Researcher: The target is the bacterial large ribosomal subunit protein bL17: MRHRNTTKTLGRSKSAREAVLRDLATSIVVYEKIKTTEVKAKTVCPIVEKLITKAKAGDLTARRQLLSYFATEQPVNKLMEVLGPRYKSRNGGYTRIVKIGPRLGDGAPVVQIELV

The starting nanobody is: QVQLVETGGGLVQPGGSLRLSCTASGFDFRFSDMNWVRQAPGKGLEWLSGIHAYMGKTYYADSVKGRFTISRDNAKNTLYLQMNSLQPDDTAVYFCAKSEGYDLDGPNFFGPPAYWGQGTQVTVSS

Structure prediction before any mutation:
Amino acid sequence: MRHRNTTKTLGRSKSAREAVLRDLATSIVVYEKIKTTEVKAKTVCPIVEKLITKAKAGDLTARRQLLSYFATEQPVNKLMEVLGPRYKSRNGGYTRIVKIGPRLGDGAPVVQIELV
Amino acid sequence: QVQLVETGGGLVQPGGSLRLSCTASGFDFRFSDMNWVRQAPGKGLEWLSGIHAYMGKTYYADSVKGRFTISRDNAKNTLYLQMNSLQPDDTAVYFCAKSEGYDLDGPNFFGPPAYWGQGTQVTVSS
Repeated sequence: MRHRNTTKTLGRSKSAREAVLRDLATSIVVYEKIKTTEVKAKTVCPIVEKLITKAKAGDLTARRQLLSYFATEQPVNKLMEVLGPRYKSRNGGYTRIVKIGPRLGDGAPVVQIELV
Repeated sequence: QVQLVETGGGLVQPGGSLRLSCTASGFDFRFSDMNWVRQAPGKGLEWLSGIHAYMGKTYYADSVKGRFTISRDNAKNTLYLQMNSLQPDDTAVYFCAKSEGYDLDGPNFFGPPAYWGQGTQVTVSS
């Protein structure tokens, strides 16, 4: 969907920001090790931790909540079938951030997000 | 333990075709990015093609684009490389490789290939 810039695009900017975070959360869930900027990592890690916590319930309610968040089924299936069971005995702390260093080009700080 | 086993190599005449297979075990193949890499005699490793776990996007090196097709069958835990229009300079050992992670700064977002099979020999000669 294409949006035009206006003085009232806070909802559009918020919606675009939510889509970027959703895509990044999807990548973390699917791939479990993601290199990205530190700013994006610090923003998305709490989101991923909440998604894993929901998945640990393992029931239909949890699945429906996860389906309402993601654009496709694949990350939901990973959360319900793999990550929820993996973290059943752990309360929080499912992600960690490993610093890598500035990237070539713009020098932005790069980190690796890992599922523990 | 991650295991990757390539099959389907052999001797073929120039212009011929081969289909390589790579059977994977020891990890959840559905959620892993996969690659084909080759090493010609006396040469370094050359990345040929990759396929993402998410949405199945495919990518190719310029040297093979249009001739090679990567695909995957998640039900069979198998990665494929269809190679058409083979030429003598395609002679190499062909490796299946599993990427580690997802790299937003890497080529086409592939993480570095971290686990490798033993390879299968492809020889193209007249």

Modeller: The structures and binding effects here are all computed, and confirming them would take experiments.

Researcher: With each chain numbered sequentially and the starting nanobody as the template, what does F31L do?

Modeller: Predicted affinity falls. The binder's F31, in CDR1, rests against target V30, Q74 and K78. The variant has no reliable pose, but leucine may be too small to cover that patch as the ring does.

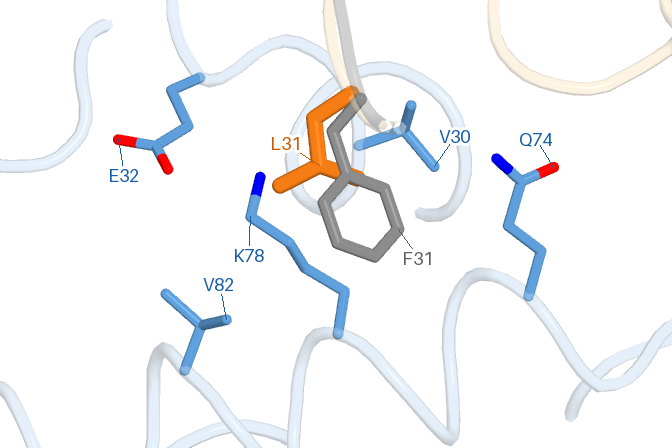
F31L is overlaid on the earlier pose, with the old side chain gray, the new one orange and target residues, including V30, Q74 and K78, blue. In every panel, a dashed line is a polar contact in that particular model; the discussion ignores those that don't recur across predictions.

Researcher: What about Y54R, in CDR2?

Modeller: It is expected to hurt. Binder Y54 contacts target T26, Y31, T72 and Q74, with a hydrogen bond to T72 and a backbone hydrogen bond to Y31. The arginine variant cannot be placed with confidence; a flexible, charged chain probably replaces the broad ring poorly.

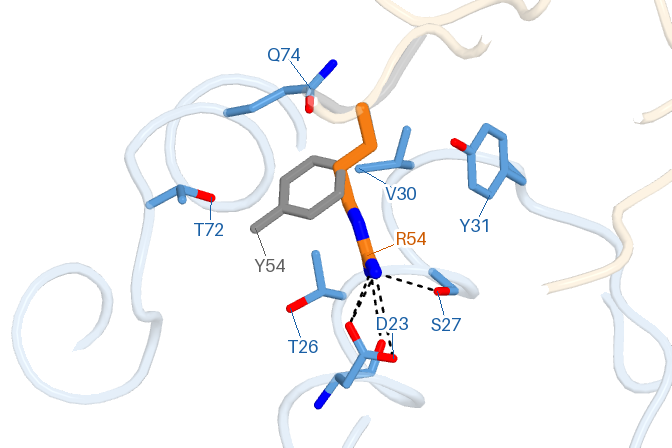
Y54R is shown with target T26, Y31, T72 and Q74.

Researcher: And H52I/D103T together?

Modeller: That variant is less likely to bind, by the model. In the template, CDR2's H52 only grazes target Y31, while CDR3's D103 lies against target K35. Removing an acid beside a lysine could matter, but the new pose is uncertain and neither substitution is assessed alone.

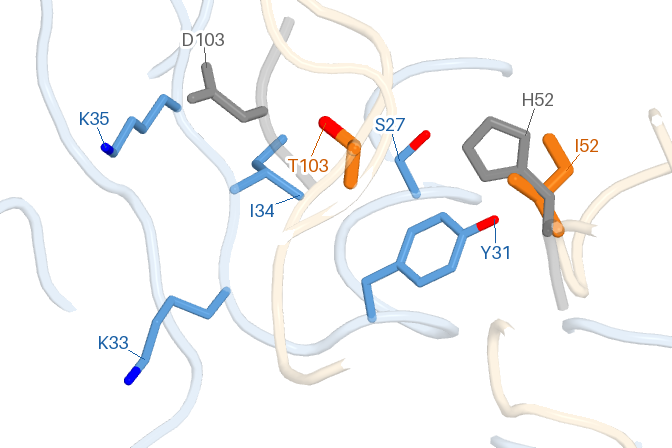
H52I/D103T is shown with target Y31, K33 and K35.

Researcher: How does Y102I, in CDR3, fare?

Modeller: Predicted affinity rises, and this becomes the template. Isoleucine gives up tyrosine's contact with target S27 but keeps the packing against target Y31 and I34 and the main-chain hydrogen bonds to K33 and K35. A smaller side chain may sit more easily beside that target strand.

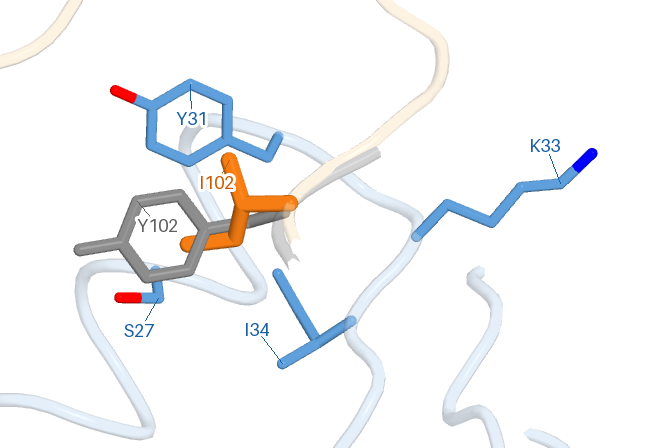
Y102I is shown with target S27, Y31, K33 and I34.

Researcher: What does F31Y do on that template?

Modeller: It brings a large predicted loss, so phenylalanine stays. The old ring touches target V30, Q74 and K78, and the variant has no dependable pose. The contacts don't explain why one added hydroxyl costs so much here.

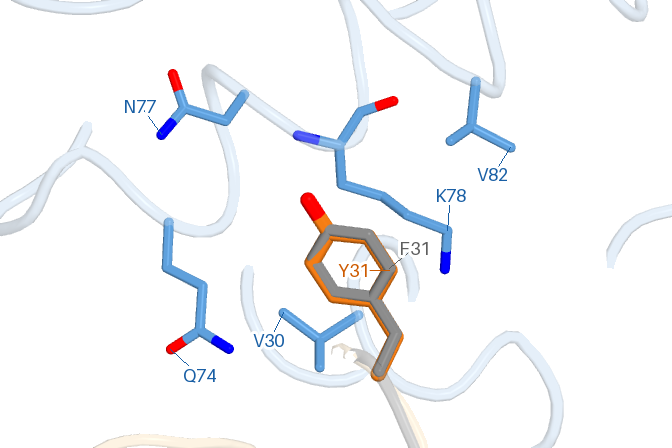
F31Y is overlaid on the earlier pose beside target V30, Q74 and K78.

Researcher: What about G101R, in CDR3?

Modeller: Predicted affinity decreases. Glycine hardly reaches target Y31 and K33, whereas arginine lies against target Y31 and I34 and bonds to K35 through the backbone. Elsewhere, binder M55 gains contact with target T72, but binder R30 loses its salt bridge to target E81, and binder F31 and Y54 lose packing with target Q74 and T72, respectively. Making room for arginine seems to unsettle the other loops.

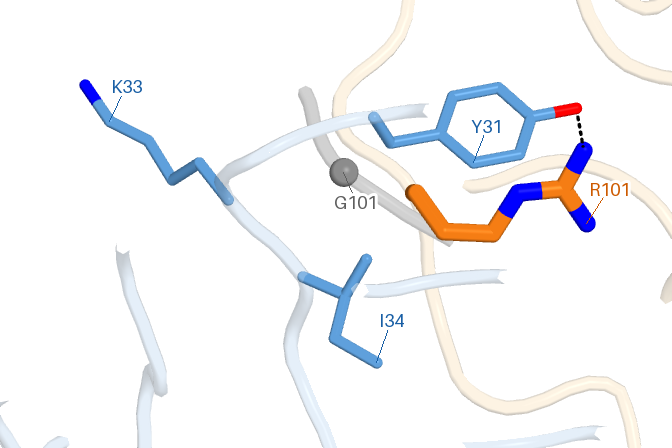
G101R is shown with target Y31, K33 and I34, with the old binder laid onto the new pose.

Researcher: And D28L, in CDR1?

Modeller: Predicted affinity falls sharply. The aspartate only brushes target V82, and the leucine variant's placement is unresolved. So faint a contact doesn't account for the loss.

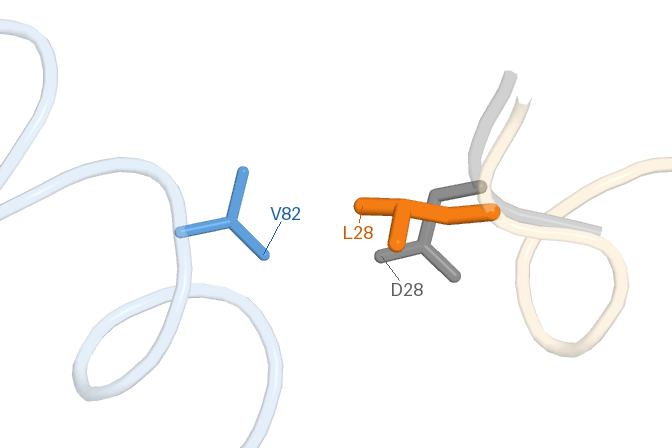
D28L is shown with target V82.

Researcher: What happens with A53I, in CDR2?

Modeller: It is expected to hurt badly. Alanine nestles against target Y31 and makes a backbone hydrogen bond to target Q74. No trustworthy pose emerges with isoleucine, whose branched side chain probably needs more room than this spot offers.

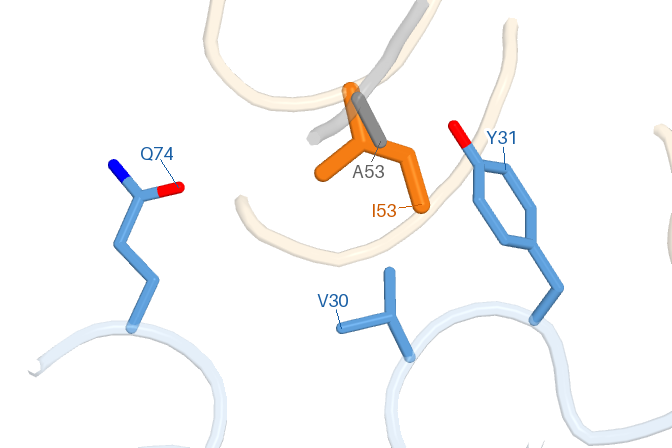
A53I is shown with target V30, Y31 and Q74.

Researcher: And next door, Y54V?

Modeller: The model makes that variant far less likely to bind and leaves its pose uncertain. Valine is probably too short to span target T26, Y31, T72 and Q74 as tyrosine does, and its side chain cannot hydrogen-bond to T72.

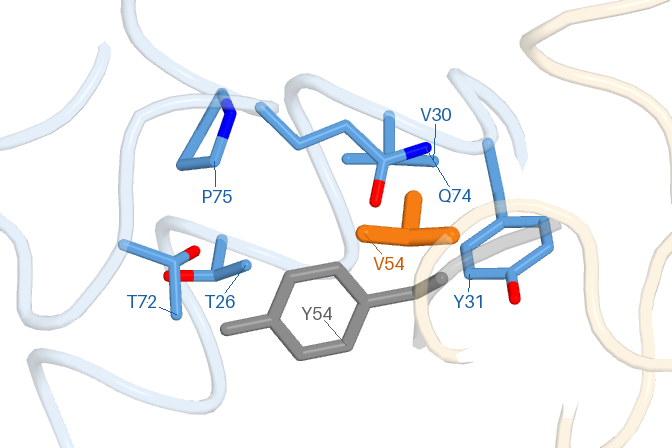
Y54V is overlaid on the earlier pose beside target T26, Y31, T72 and Q74.

Researcher: What does L104I do in CDR3?

Modeller: It gives a predicted loss. Both side chains touch target I34, and both residues keep a main-chain hydrogen bond with target K35. Isoleucine even adds target L24 and T36, so the contacts don't explain the result.

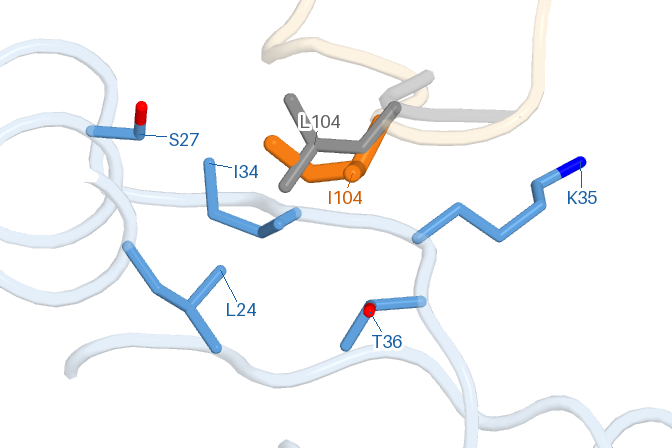
L104I is shown with target L24, I34, K35 and T36.

Researcher: How about I102E/G106S, in the same loop?

Modeller: Predicted affinity increases, and both substitutions enter the template. Glutamate retains the packing with target Y31 and I34 and the backbone bonds to K33 and K35, and adds a hydrogen bond to target Y31. Binder position 106 has no lasting contact before or after, and binder F31 loses touch with target Q74. The new hydrogen bond is a plausible contributor, but this variant cannot separate the two substitutions.

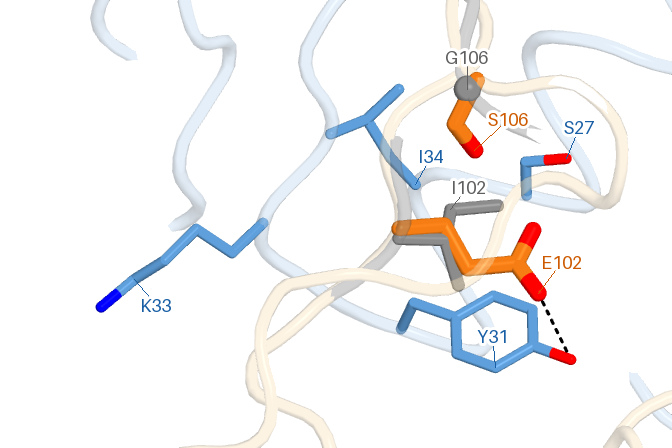
I102E/G106S is shown with target Y31, K33 and I34.

Researcher: And E100D?

Modeller: That is a predicted gain, and it is carried forward. This CDR3 acid keeps its salt bridge to target K33 and now also rests against that lysine. The shorter side chain may hold the charge pair more snugly.

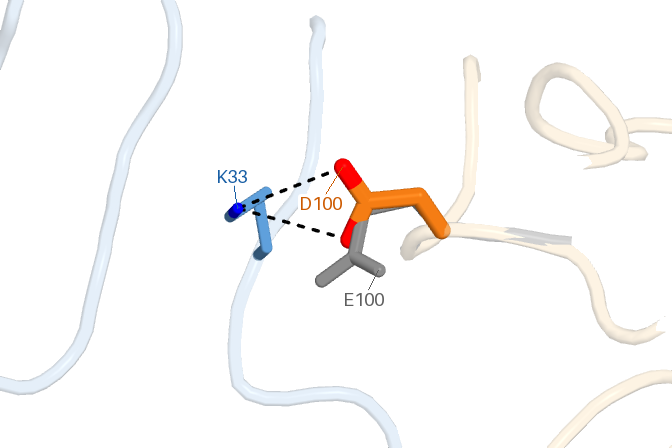
E100D is shown with target K33.

Researcher: What about E102Y, which restores the starting residue?

Modeller: Predicted affinity falls, so glutamate stays. Tyrosine keeps the backbone bonds and the packing with target Y31, and adds target S27 and I34. However, it loses the hydrogen bond to target Y31 and a salt bridge that glutamate makes to target R2 in this template. Those polar interactions appear to be worth more than the extra packing.

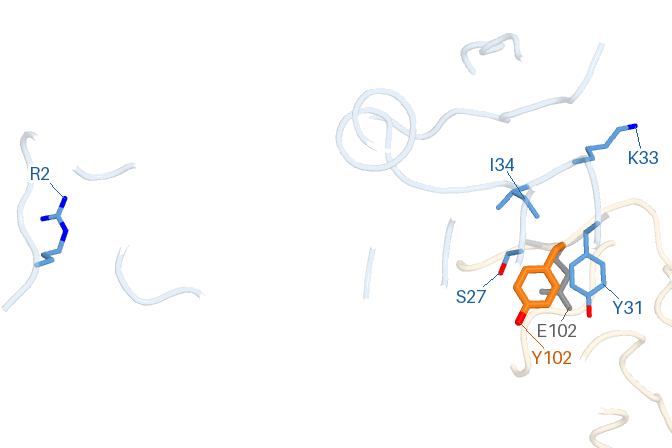
E102Y is shown with target R2, S27, Y31 and I34.

Researcher: What does F31Y do on the current template?

Modeller: Here predicted affinity rises, and the variant becomes the template. Either ring lies against target V30 and K78, and binder L104 loses a contact with target T36, so the contacts offer no clear reason. The same substitution gives a large predicted loss without I102E/G106S and E100D, which suggests that its effect depends on CDR3.

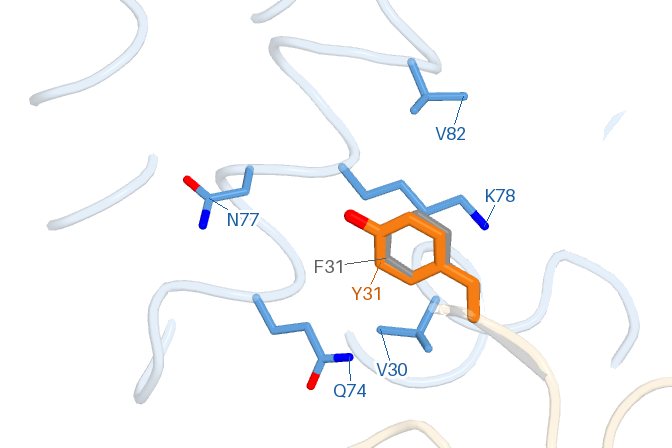
F31Y is shown with target V30, Q74 and K78.

Researcher: And Y31V/A53Y in the binder?

Modeller: Predicted affinity decreases steeply, with no reliable pose. Valine removes the ring that covers target V30 and K78. Tyrosine adds bulk where binder A53 sits against target Y31 and makes backbone hydrogen bonds to it and to target Q74. Either substitution could be responsible.

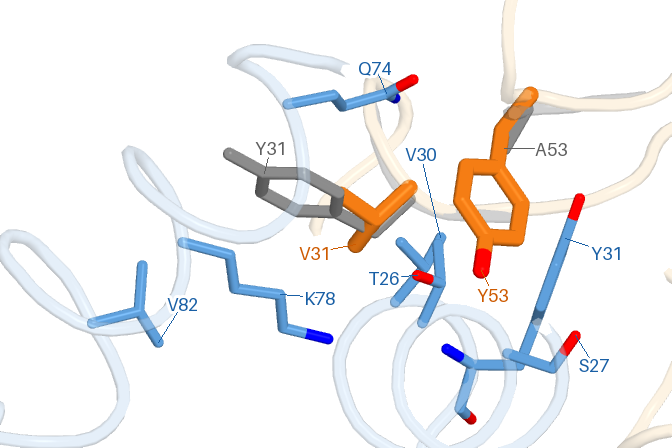
Y31V/A53Y is overlaid on the earlier pose beside target V30, Y31, Q74 and K78.

Researcher: What about Y31W/A53F at the same positions?

Modeller: It too is expected to hurt greatly, and its contacts are uncertain. Tryptophan may be oversized for the patch at target V30 and K78, or phenylalanine may crowd target Y31. Crowding would agree with A53I, though the pair doesn't isolate it.

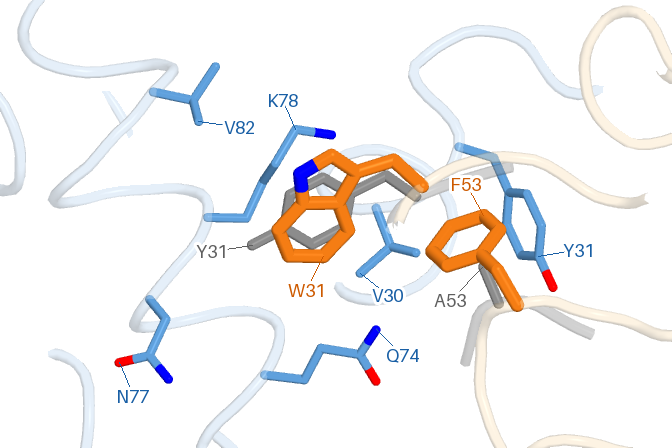
Y31W/A53F is shown with target V30, Y31, Q74 and K78.

Researcher: And Y54V/D100A?

Modeller: That variant is much less likely to bind, by the model, and cannot be positioned reliably. It removes both the ring that reaches target T26, V30, Y31, T72 and Q74 and the acid paired with target K33. Y54V alone is a large predicted loss on an earlier template, so the share due to D100A is unknown.

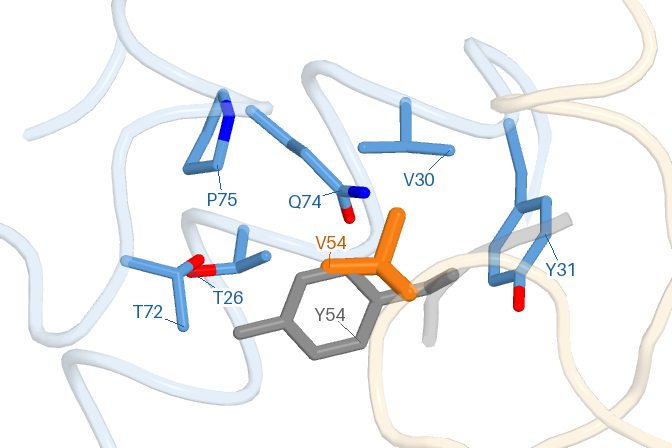
Y54V is shown with target T26, V30, Y31, T72 and Q74.

Researcher: Which design comes out best overall?

Modeller: The one carrying F31Y/E100D/Y102E/G106S relative to the start. Its predicted affinity is far higher, and its interface is modelled with confidence. Its sequence is: QVQLVETGGGLVQPGGSLRLSCTASGFDFRYSDMNWVRQAPGKGLEWLSGIHAYMGKTYYADSVKGRFTISRDNAKNTLYLQMNSLQPDDTAVYFCAKSDGEDLDSPNFFGPPAYWGQGTQVTVSS

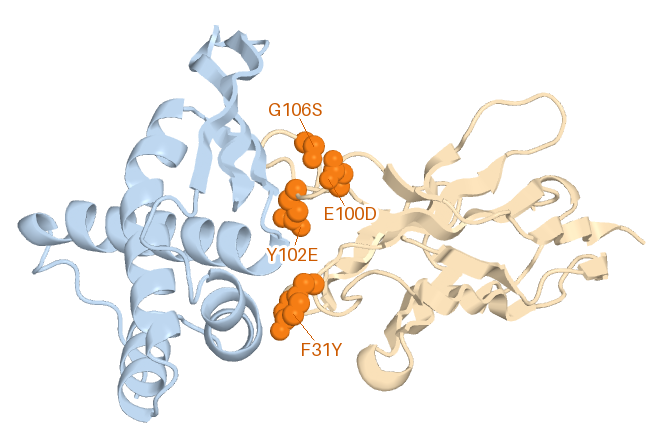
The final complex shows the target in pale blue and the binder in pale orange, with side chains that differ from the start as orange spheres.

Researcher: So what does this target want from a binder?

Modeller: The predictions favor a binder that surrounds the target's helical Y31 and pairs with the neighboring strand. Binder D33, A53, Y54 and E102 all touch and hydrogen-bond to that tyrosine. Among the residues compared, a small alanine does best at 53, a broad, hydrogen-bonding tyrosine at 54 and glutamate at 102. Binder position 31 favors a single aromatic ring against target V30 and K78, with tyrosine preferred only alongside the final CDR3.

Along the strand, binder E102 and L104 make backbone bonds to target K35, and E102 also to K33. Salt bridges complete the site: binder R30 with target E81, binder D105 with target R103, and binder D100 with target K33, where the shorter acid is preferred.

The predictions argue against bulk at binder position 53, losing the ring at 31 or 54, arginine at 101, isoleucine at 104 and leucine at 28. Extra contacts alone are a poor guide to predicted affinity.